# Side-chain edits in a minibinder against biotin carboxyl carrier protein

The target was the biotin carboxyl carrier protein of acetyl-CoA carboxylase from Streptomyces.

Target sequence: MPSDSNSPAHVVKSPVVGTFYEAPQGGGEPFVTVGQRVAVGDVLGIVEAMEVMNHIEANEAGVVTARLVKDGAPVEYDEPLFTIA

Starting binder sequence: SPLSPRQVEFLLSTLAQLFRQEARQAREVPPDELPELHARYARNKLEIYERLERGGALSPEHAAGMERSRRVIAEYEELERARRAAQ

A model of the two together, with the target as the first chain:
């Protein structure tokens, strides 16, 4: 029984202002789906800012419990993108 | 149009992550889910290979990987068509 109420979920945030993509461009599958188990460093998505692309990586191992942004949506600096528990 | 070195580096790093993630997840899923898992990763790898190709940066090693990805996808799709036809 996990009894530590101070850390129930981890939030993965955008490191830049840009556009969020859930998959490699061109019609691939989402990198992850809600309910999928991930490890630290797994690619969850991409944020593209002008000429710079950024992998959005899991900051904690666990299950992806939510994706908080839609594919192709604009995102702000520090905007929550995923939750992992 | 041609890819910049930064764009090539990003695509190659994404490809490497897809291989790494696929290998790890293959150890975690039930065996009957393996064909779908490999097909899902093959589709994503194929997107990367095709972007490298369109950008003039597809190496011979990666061209072989691209063809392997196509075969994995085709084999899975045939399996799924057979399964649906039997329902």
């Amino acid at each position: 029984m996990p009894s530590d109420s101070n850390s129930p979920a981890h939030v993965v945030k955008s490191p830049v202002v840009g556009t969020f993509y859930e998959a490699p461009q061109g019609g691939g599958e989402p990198f992850v789906t809600v309910g999928q188990r991930v490890a630290v460093g797994d690619v969850l998505g991409i944020v593209e800012a002008m000429e710079v692309m950024n992998h959005i990586e899991a900051n904690e191992a666990g299950v992806v419990t939510a994706r908080l942004v839609k594919d192709g949506a604009p995102v702000e600096y520090d905007e929550p993108l995923f939750t992992i528990a | 149009s041609p890819l910049s070195p930064r764009q090539v580096e990003f695509l190659l790093s994404t490809l490497a992550q897809l291989f790494r993630q696929e290998a790890r997840q293959a150890r975690e899923v039930p065996p009957d889910e393996l064909p779908e898992l490999h097909a899902r990763y093959a589709r994503n790898k194929l997107e990367i290979y095709e972007r490298l190709e369109r950008g003039g940066a597809l190496s011979p090693e990666h061209a072989a990987g691209m063809e392997r990805s196509r075969r994995v996808i085709a084999e899975y799709e045939e399996l799924e068509r057979a399964r649906r036809a039997a329902q």

Nothing was measured in a laboratory: all structures and outcomes were computational predictions.

## Helix 1 and its neighbours on helix 2

In trial 1, R6P and Q21G together seemed to hurt predicted binding severely. On helix 1 of the starting binder, R6 had only grazed target V52, whereas Q21 had rested against target D42 and hydrogen-bonded to the backbone of target V43. The variant could not be placed reliably on the target. Proline and glycine both tend to destabilize helices, so either edit could have been responsible.

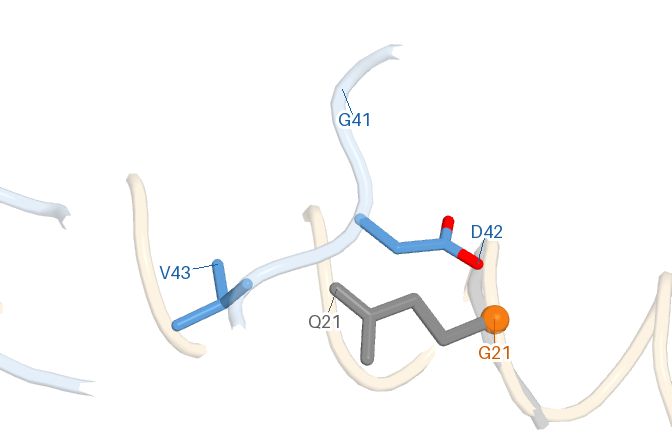
Binder edit Q21G near target G41, D42 and V43, with the old side chain in gray, the new one in orange and target residues in blue. The close-ups each come from a single predicted structure, whose polar contacts are dashed; some don't hold up in repeat predictions, and the text doesn't count them.

Once F10S and S13M were introduced in trial 2, the design became a far weaker binder in the prediction. Binder F10 had lain against target I46, M53, N54 and H55, all strand residues, while binder S13 had only brushed H55. No dependable bound arrangement emerged. A small, polar serine plausibly could not cover the surface that the aromatic ring had, although S13M may also have contributed.

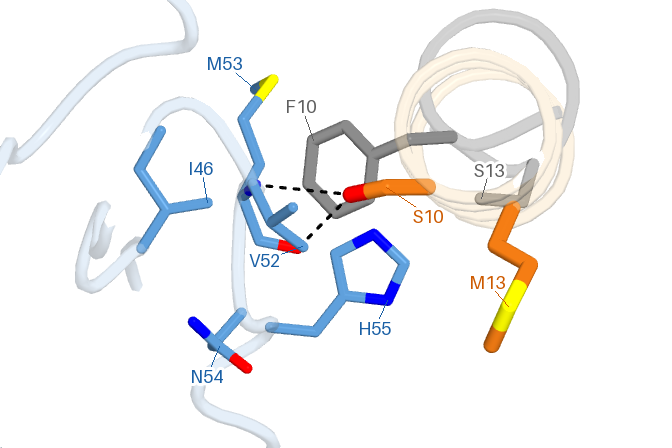
Binder edits F10S and S13M beside target I46 and V52 through H55.

When F19E and Y41F were made in trial 3, binding to the target was predicted to be better. Binder position 19, on helix 1, had no persistent target contact before or after, and position 41, on helix 2, merely lost a marginal contact with target Q36. The contacts did not explain the gain. Both edits were carried forward into the parent sequence, the best design so far and the basis for the next trial.

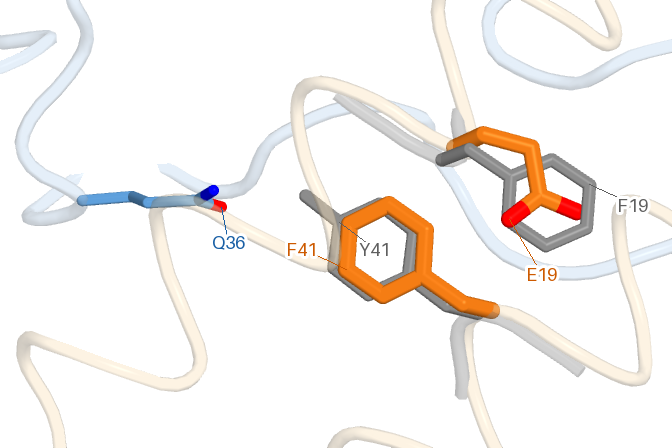
Binder edits Y41F and F19E, shown with target Q36.

## The target loops around E29 and D42

For binding to the target, the pairing of N44A and E47R in trial 4 was predicted to be harmful. On helix 2, binder N44 had contacted target P24 and E29 and hydrogen-bonded to the E29 backbone; alanine scarcely reached either residue. Binder R47 kept the glutamate's contacts with target G27 and G28, adding one with Q25 and a hydrogen bond to the G26 backbone. These additions may have failed to offset the lost asparagine, but the edits were not tested separately.

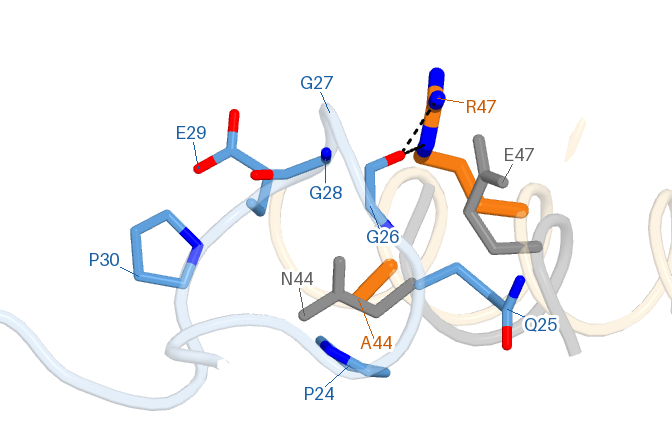
Binder edits E47R and N44A along target residues P24 through P30.

With Q21W in trial 5, predicted binding weakened sharply. Binder Q21 had fitted against target D42 and bonded to the backbone of target V43, but the tryptophan variant found no convincing position on the target. Because this edit stood alone, it suggested that a large, rigid indole ring was difficult to accommodate beside this loop.

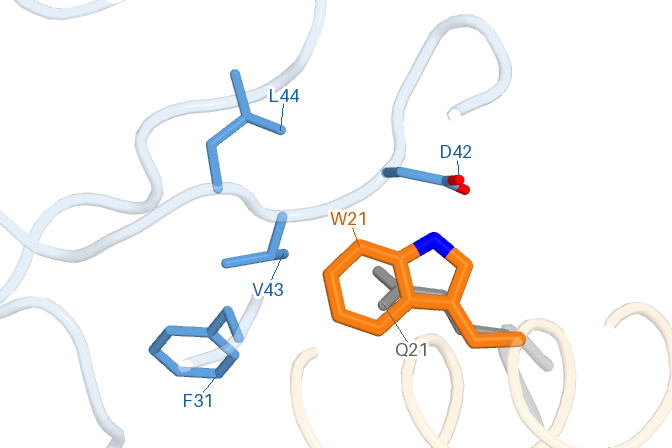
Binder edit Q21W near target F31, D42, V43 and L44.

In trial 6, Q21G combined with R43D appeared to do great damage to modelled binding. Glycine removed the binder side chain that had met target D42 and V43. Aspartate replaced the helix 2 arginine that had formed a salt bridge with target E29, and would be expected to repel that glutamate. The complex was too uncertain for new contacts to be read, and neither edit could be blamed alone.

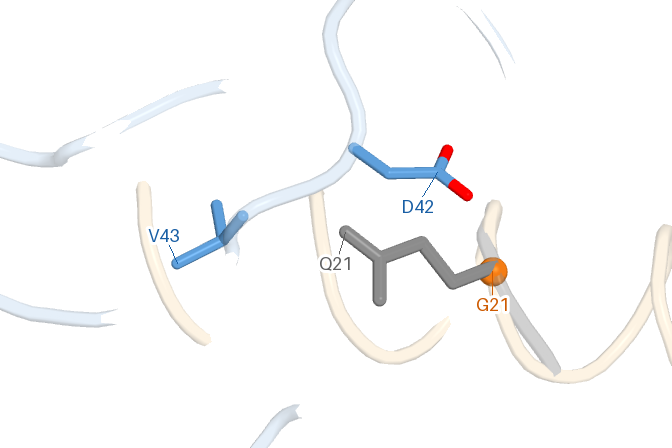
Binder edit Q21G near target D42 and V43, with the variant superimposed on the parent's pose.

Once R27A and F41Y were introduced in trial 7, the design was computed to be neither a tighter nor a weaker binder. Binder position 27 made no lasting target contact in either form. Restoring binder Y41 brought back the faint contact with target Q36, and binder R40 gained a hydrogen bond to the backbone of target P30, without evident net benefit. The parent sequence kept R27 and F41.

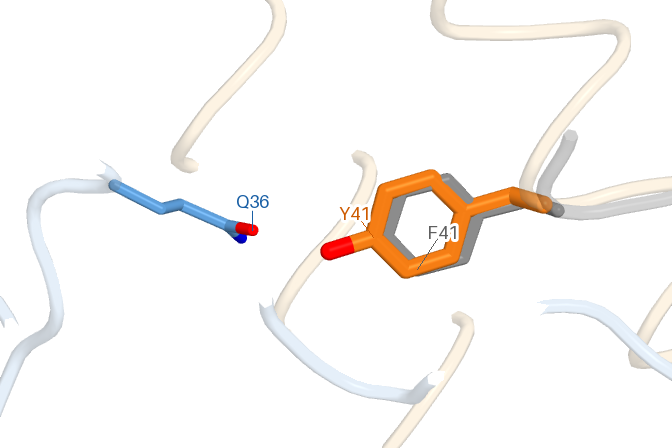
Binder edit F41Y beside target Q36.

## The face of helix 1 from F10 to R24

When F10R was made in trial 8, binding was predicted to be much poorer. The binder adopted a different pose, in which R10 lay against target K13 and P15 and formed a salt bridge with target D78, instead of covering target I46, M53, N54 and H55. A charged guanidinium group was probably a poor match for that partly hydrophobic patch. A new salt bridge was thus no evidence of a better interface.

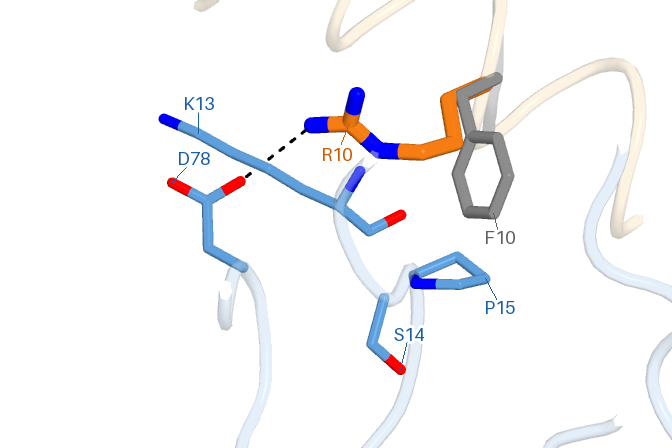
Binder edit F10R near target K13, S14, P15 and D78, with the parent superimposed on the variant's pose.

For predicted binding, F10H with T14Y in trial 9 was very harmful. Binder T14, one helical turn from F10, had touched target F31 and hydrogen-bonded to target H55. The variant had no well-defined binding mode. Histidine is smaller and more polar than phenylalanine, and tyrosine is much bulkier than threonine, so poorer hydrophobic coverage, crowding or both could have been at work.

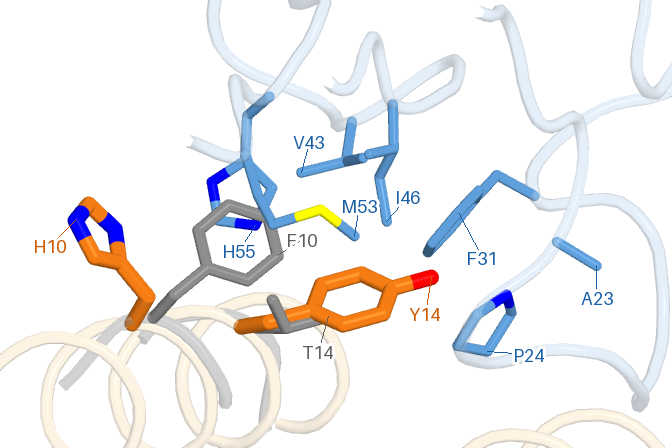
Binder edits F10H and T14Y superimposed on the parent's pose, near target F31, I46, M53 and H55.

With Q17F in trial 10, modelled binding fell steeply. In the parent sequence, binder Q17 had contacted target V43 and hydrogen-bonded to target E57. Phenylalanine touched both residues and also target H55, but could not form the hydrogen bond. Wider contact therefore did not help, perhaps because a bulky nonpolar ring crowded the site or shielded the E57 carboxylate from water.

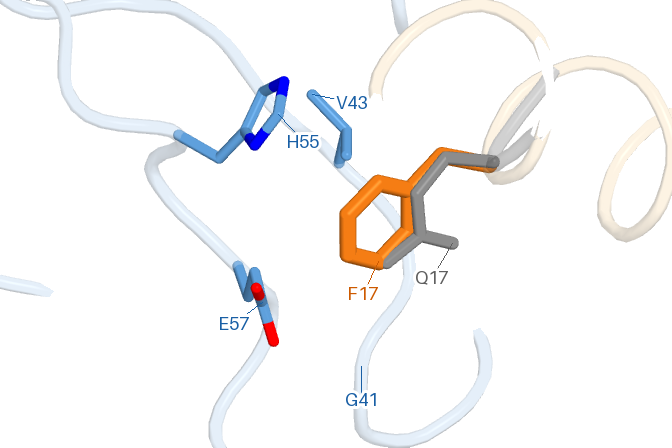
Binder edit Q17F among target G41, V43, H55 and E57.

In trial 11, F10H and E47Q seemed to impair predicted binding greatly. Binder E47 had lain along target G27 and G28, and glutamine preserved its approximate shape while removing the charge. The variant's placement was unreliable, as it had been in trial 9. The shared F10H edit raised suspicion of a polar ring against target I46 and M53, although neither trial isolated it.

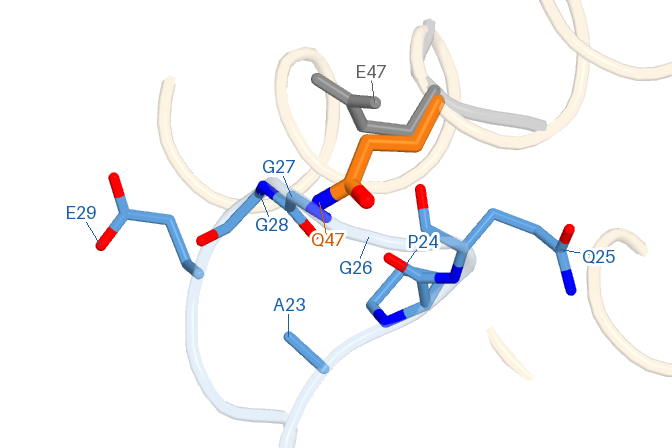
Binder edit E47Q superimposed on the parent's pose, beside target A23 through E29.

Once R24K was introduced in trial 12, the design was expected to be a much weaker binder. Binder R24 had both leaned on target A39 and formed a salt bridge with target D42. Lysine retained the salt bridge but lost the A39 contact. Positive charge alone was apparently insufficient, and the longer reach and flat guanidinium group of arginine may have suited this loop better.

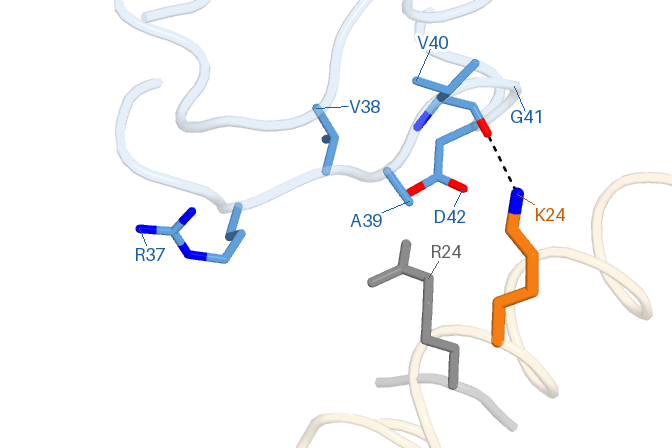
Binder edit R24K beside target R37 through D42.

When Q17A was made in trial 13, the prediction pointed to better binding. Binder A17 gave up the hydrogen bond to target E57 and kept only a light touch on target V43, so no added contact accounted for the gain. Taken with Q17F, the result suggested that this position favored a small side chain, and the strong helix-forming tendency of alanine may also have helped. Q17A joined the parent sequence.

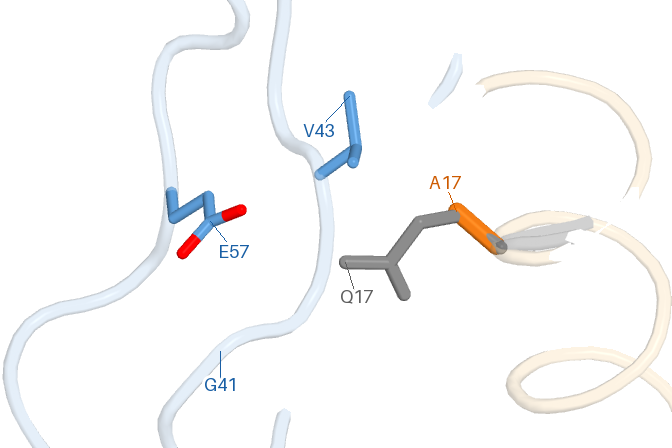
Binder edit Q17A near target G41, V43 and E57.

## The interface periphery and target V43

For binding to the target, L11M with E28R in trial 14 was computed to be detrimental. On helix 1, binder L11 had sat against target Q25, which methionine hardly reached, while binder position 28 had no consistent target contact with either side chain. Elsewhere, binder R24 lost its packing against target A39, as did binder R40 against target E29. This suggested a broader loosening of the interface that could not be assigned to one edit.

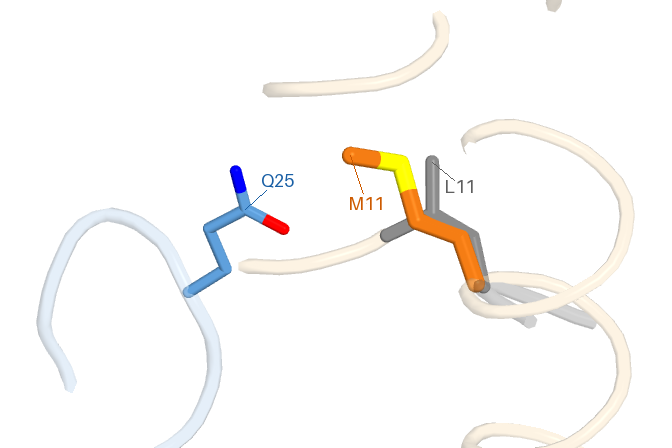
Binder edit L11M beside target Q25.

With K45R in trial 15, predicted binding held steady. Neither lysine nor arginine at this helix 2 position of the binder engaged the target persistently, and the charge was unchanged. The contrast with R24K suggested that exchanging these two residues mattered mainly where the side chain met the target. The edit was not adopted from this trial.

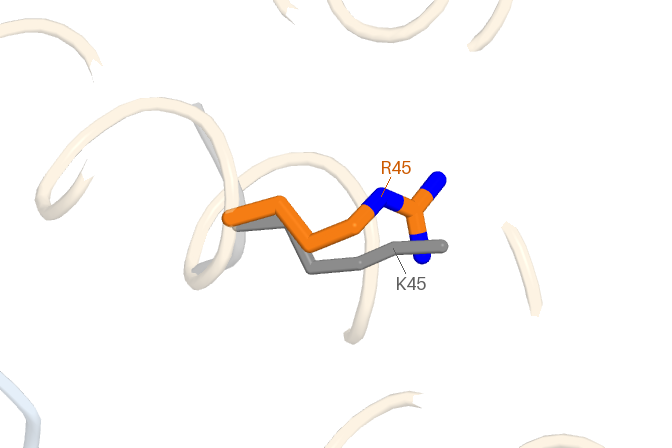
Binder edit K45R, with no target residue near enough to be drawn.

In trial 16, Q21M and K45R together seemed to help predicted binding. Binder M21 kept the contact with target D42 and exchanged the glutamine's hydrogen bond to the target V43 backbone for packing against that valine. Binder R45 again made no regular target contact, and since K45R alone had been neutral in the same parent sequence, Q21M was the likely source of the gain. Flexible, nonpolar and close to glutamine in size, methionine could plausibly settle against V43 where tryptophan could not. Both edits were carried forward.

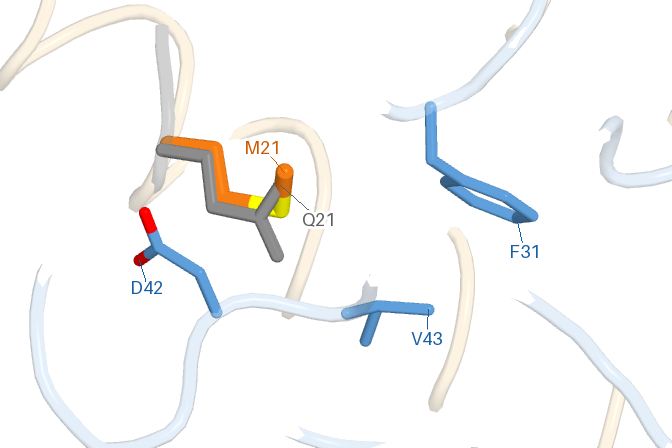
Binder edit Q21M near target F31, D42 and V43.

## The target strand around M53

Once F10R and P60E were introduced in trial 17, the design became a far weaker predicted binder. Binder R10 touched target V52 and hydrogen-bonded to the M53 backbone, replacing the phenylalanine's packing against target I46, M53, N54 and H55. Binder position 60, on helix 3, stayed out of steady contact. Elsewhere, binder R6 gained contact with target V52 and binder Q7 bonded to the side chain and backbone of target E51, while binder E47 lost contact with target Q25. The new interactions apparently could not substitute for the aromatic ring.

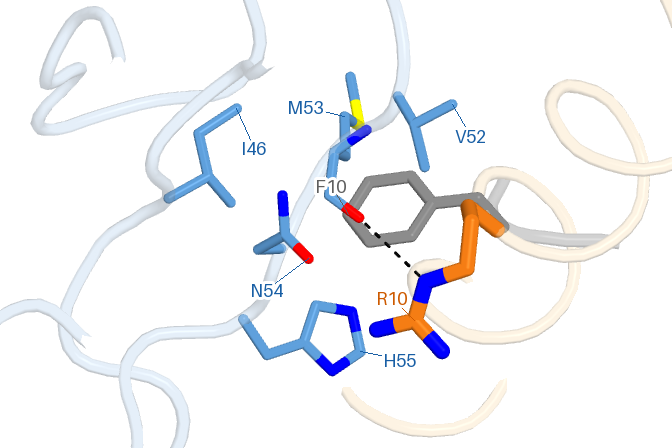
Binder edit F10R beside target I46 and V52 through H55.

When F10R and D32E were made in trial 18, binding was again expected to be much poorer. Binder R10 made only a hydrogen bond to the backbone of target M53, and binder position 32, on helix 2, had no stable target contact before or after. Binder Q7 gained contacts with target E51 and V52, including a hydrogen bond to the E51 backbone. Given the effect of F10R alone in trial 8, loss of the ring was the most probable cause.

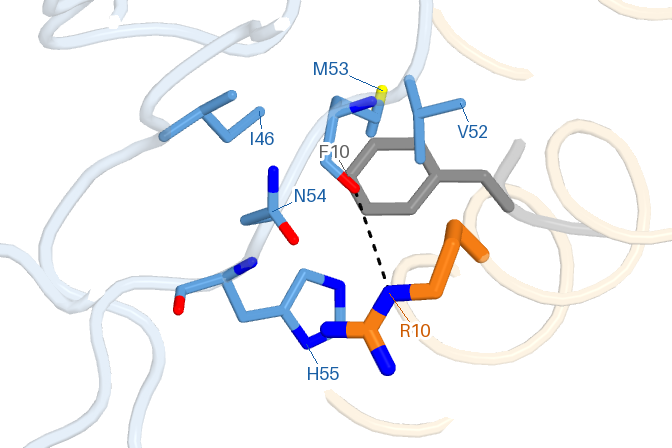
Binder edit F10R, shown with target I46, V52, M53, N54 and H55.

## The interface as a whole

The best design was that of trial 16, which carried Q17A, F19E, Q21M, Y41F and K45R. It was predicted to bind far better than the starting design, and its interface was modelled with confidence.

Final binder sequence: SPLSPRQVEFLLSTLAALERMEARQAREVPPDELPELHARFARNRLEIYERLERGGALSPEHAAGMERSRRVIAEYEELERARRAAQ

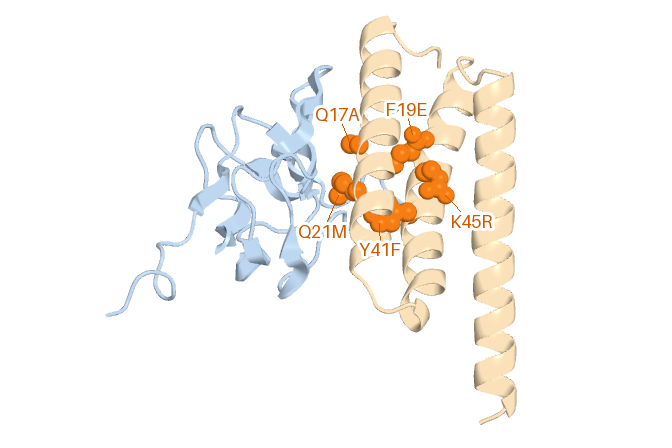
The whole final complex, with the target in pale blue, the binder in pale orange and side chains that differ from the start as orange spheres.

On binder helix 1, the predictions favored phenylalanine at position 10, covering target I46, M53, N54 and H55. They also favored a small alanine at 17, a flexible, nonpolar methionine at 21 against target D42 and V43, and arginine at 24 to reach both target A39 and D42. Binder T14 and L18 met target F31, with T14 also bonding to target H55, although neither was varied alone.

On binder helix 2, the favored design retained R43 for its salt bridge with target E29 and N44 for its hydrogen bond to that residue's backbone; the evidence for both came from paired edits. Binder R40, E47, I48 and R51 completed the contact with the target loop from P24 to E29.

The predictions argued against arginine at binder position 10, bulky aromatic rings at 17 or 21, and lysine at 24. Less directly, they disfavored serine or histidine at 10, helix-destabilizing residues in helix 1, and a negative charge facing target E29. Overall, they favored side chains whose size and polarity suited the local target surface over those that simply added hydrogen bonds or salt bridges.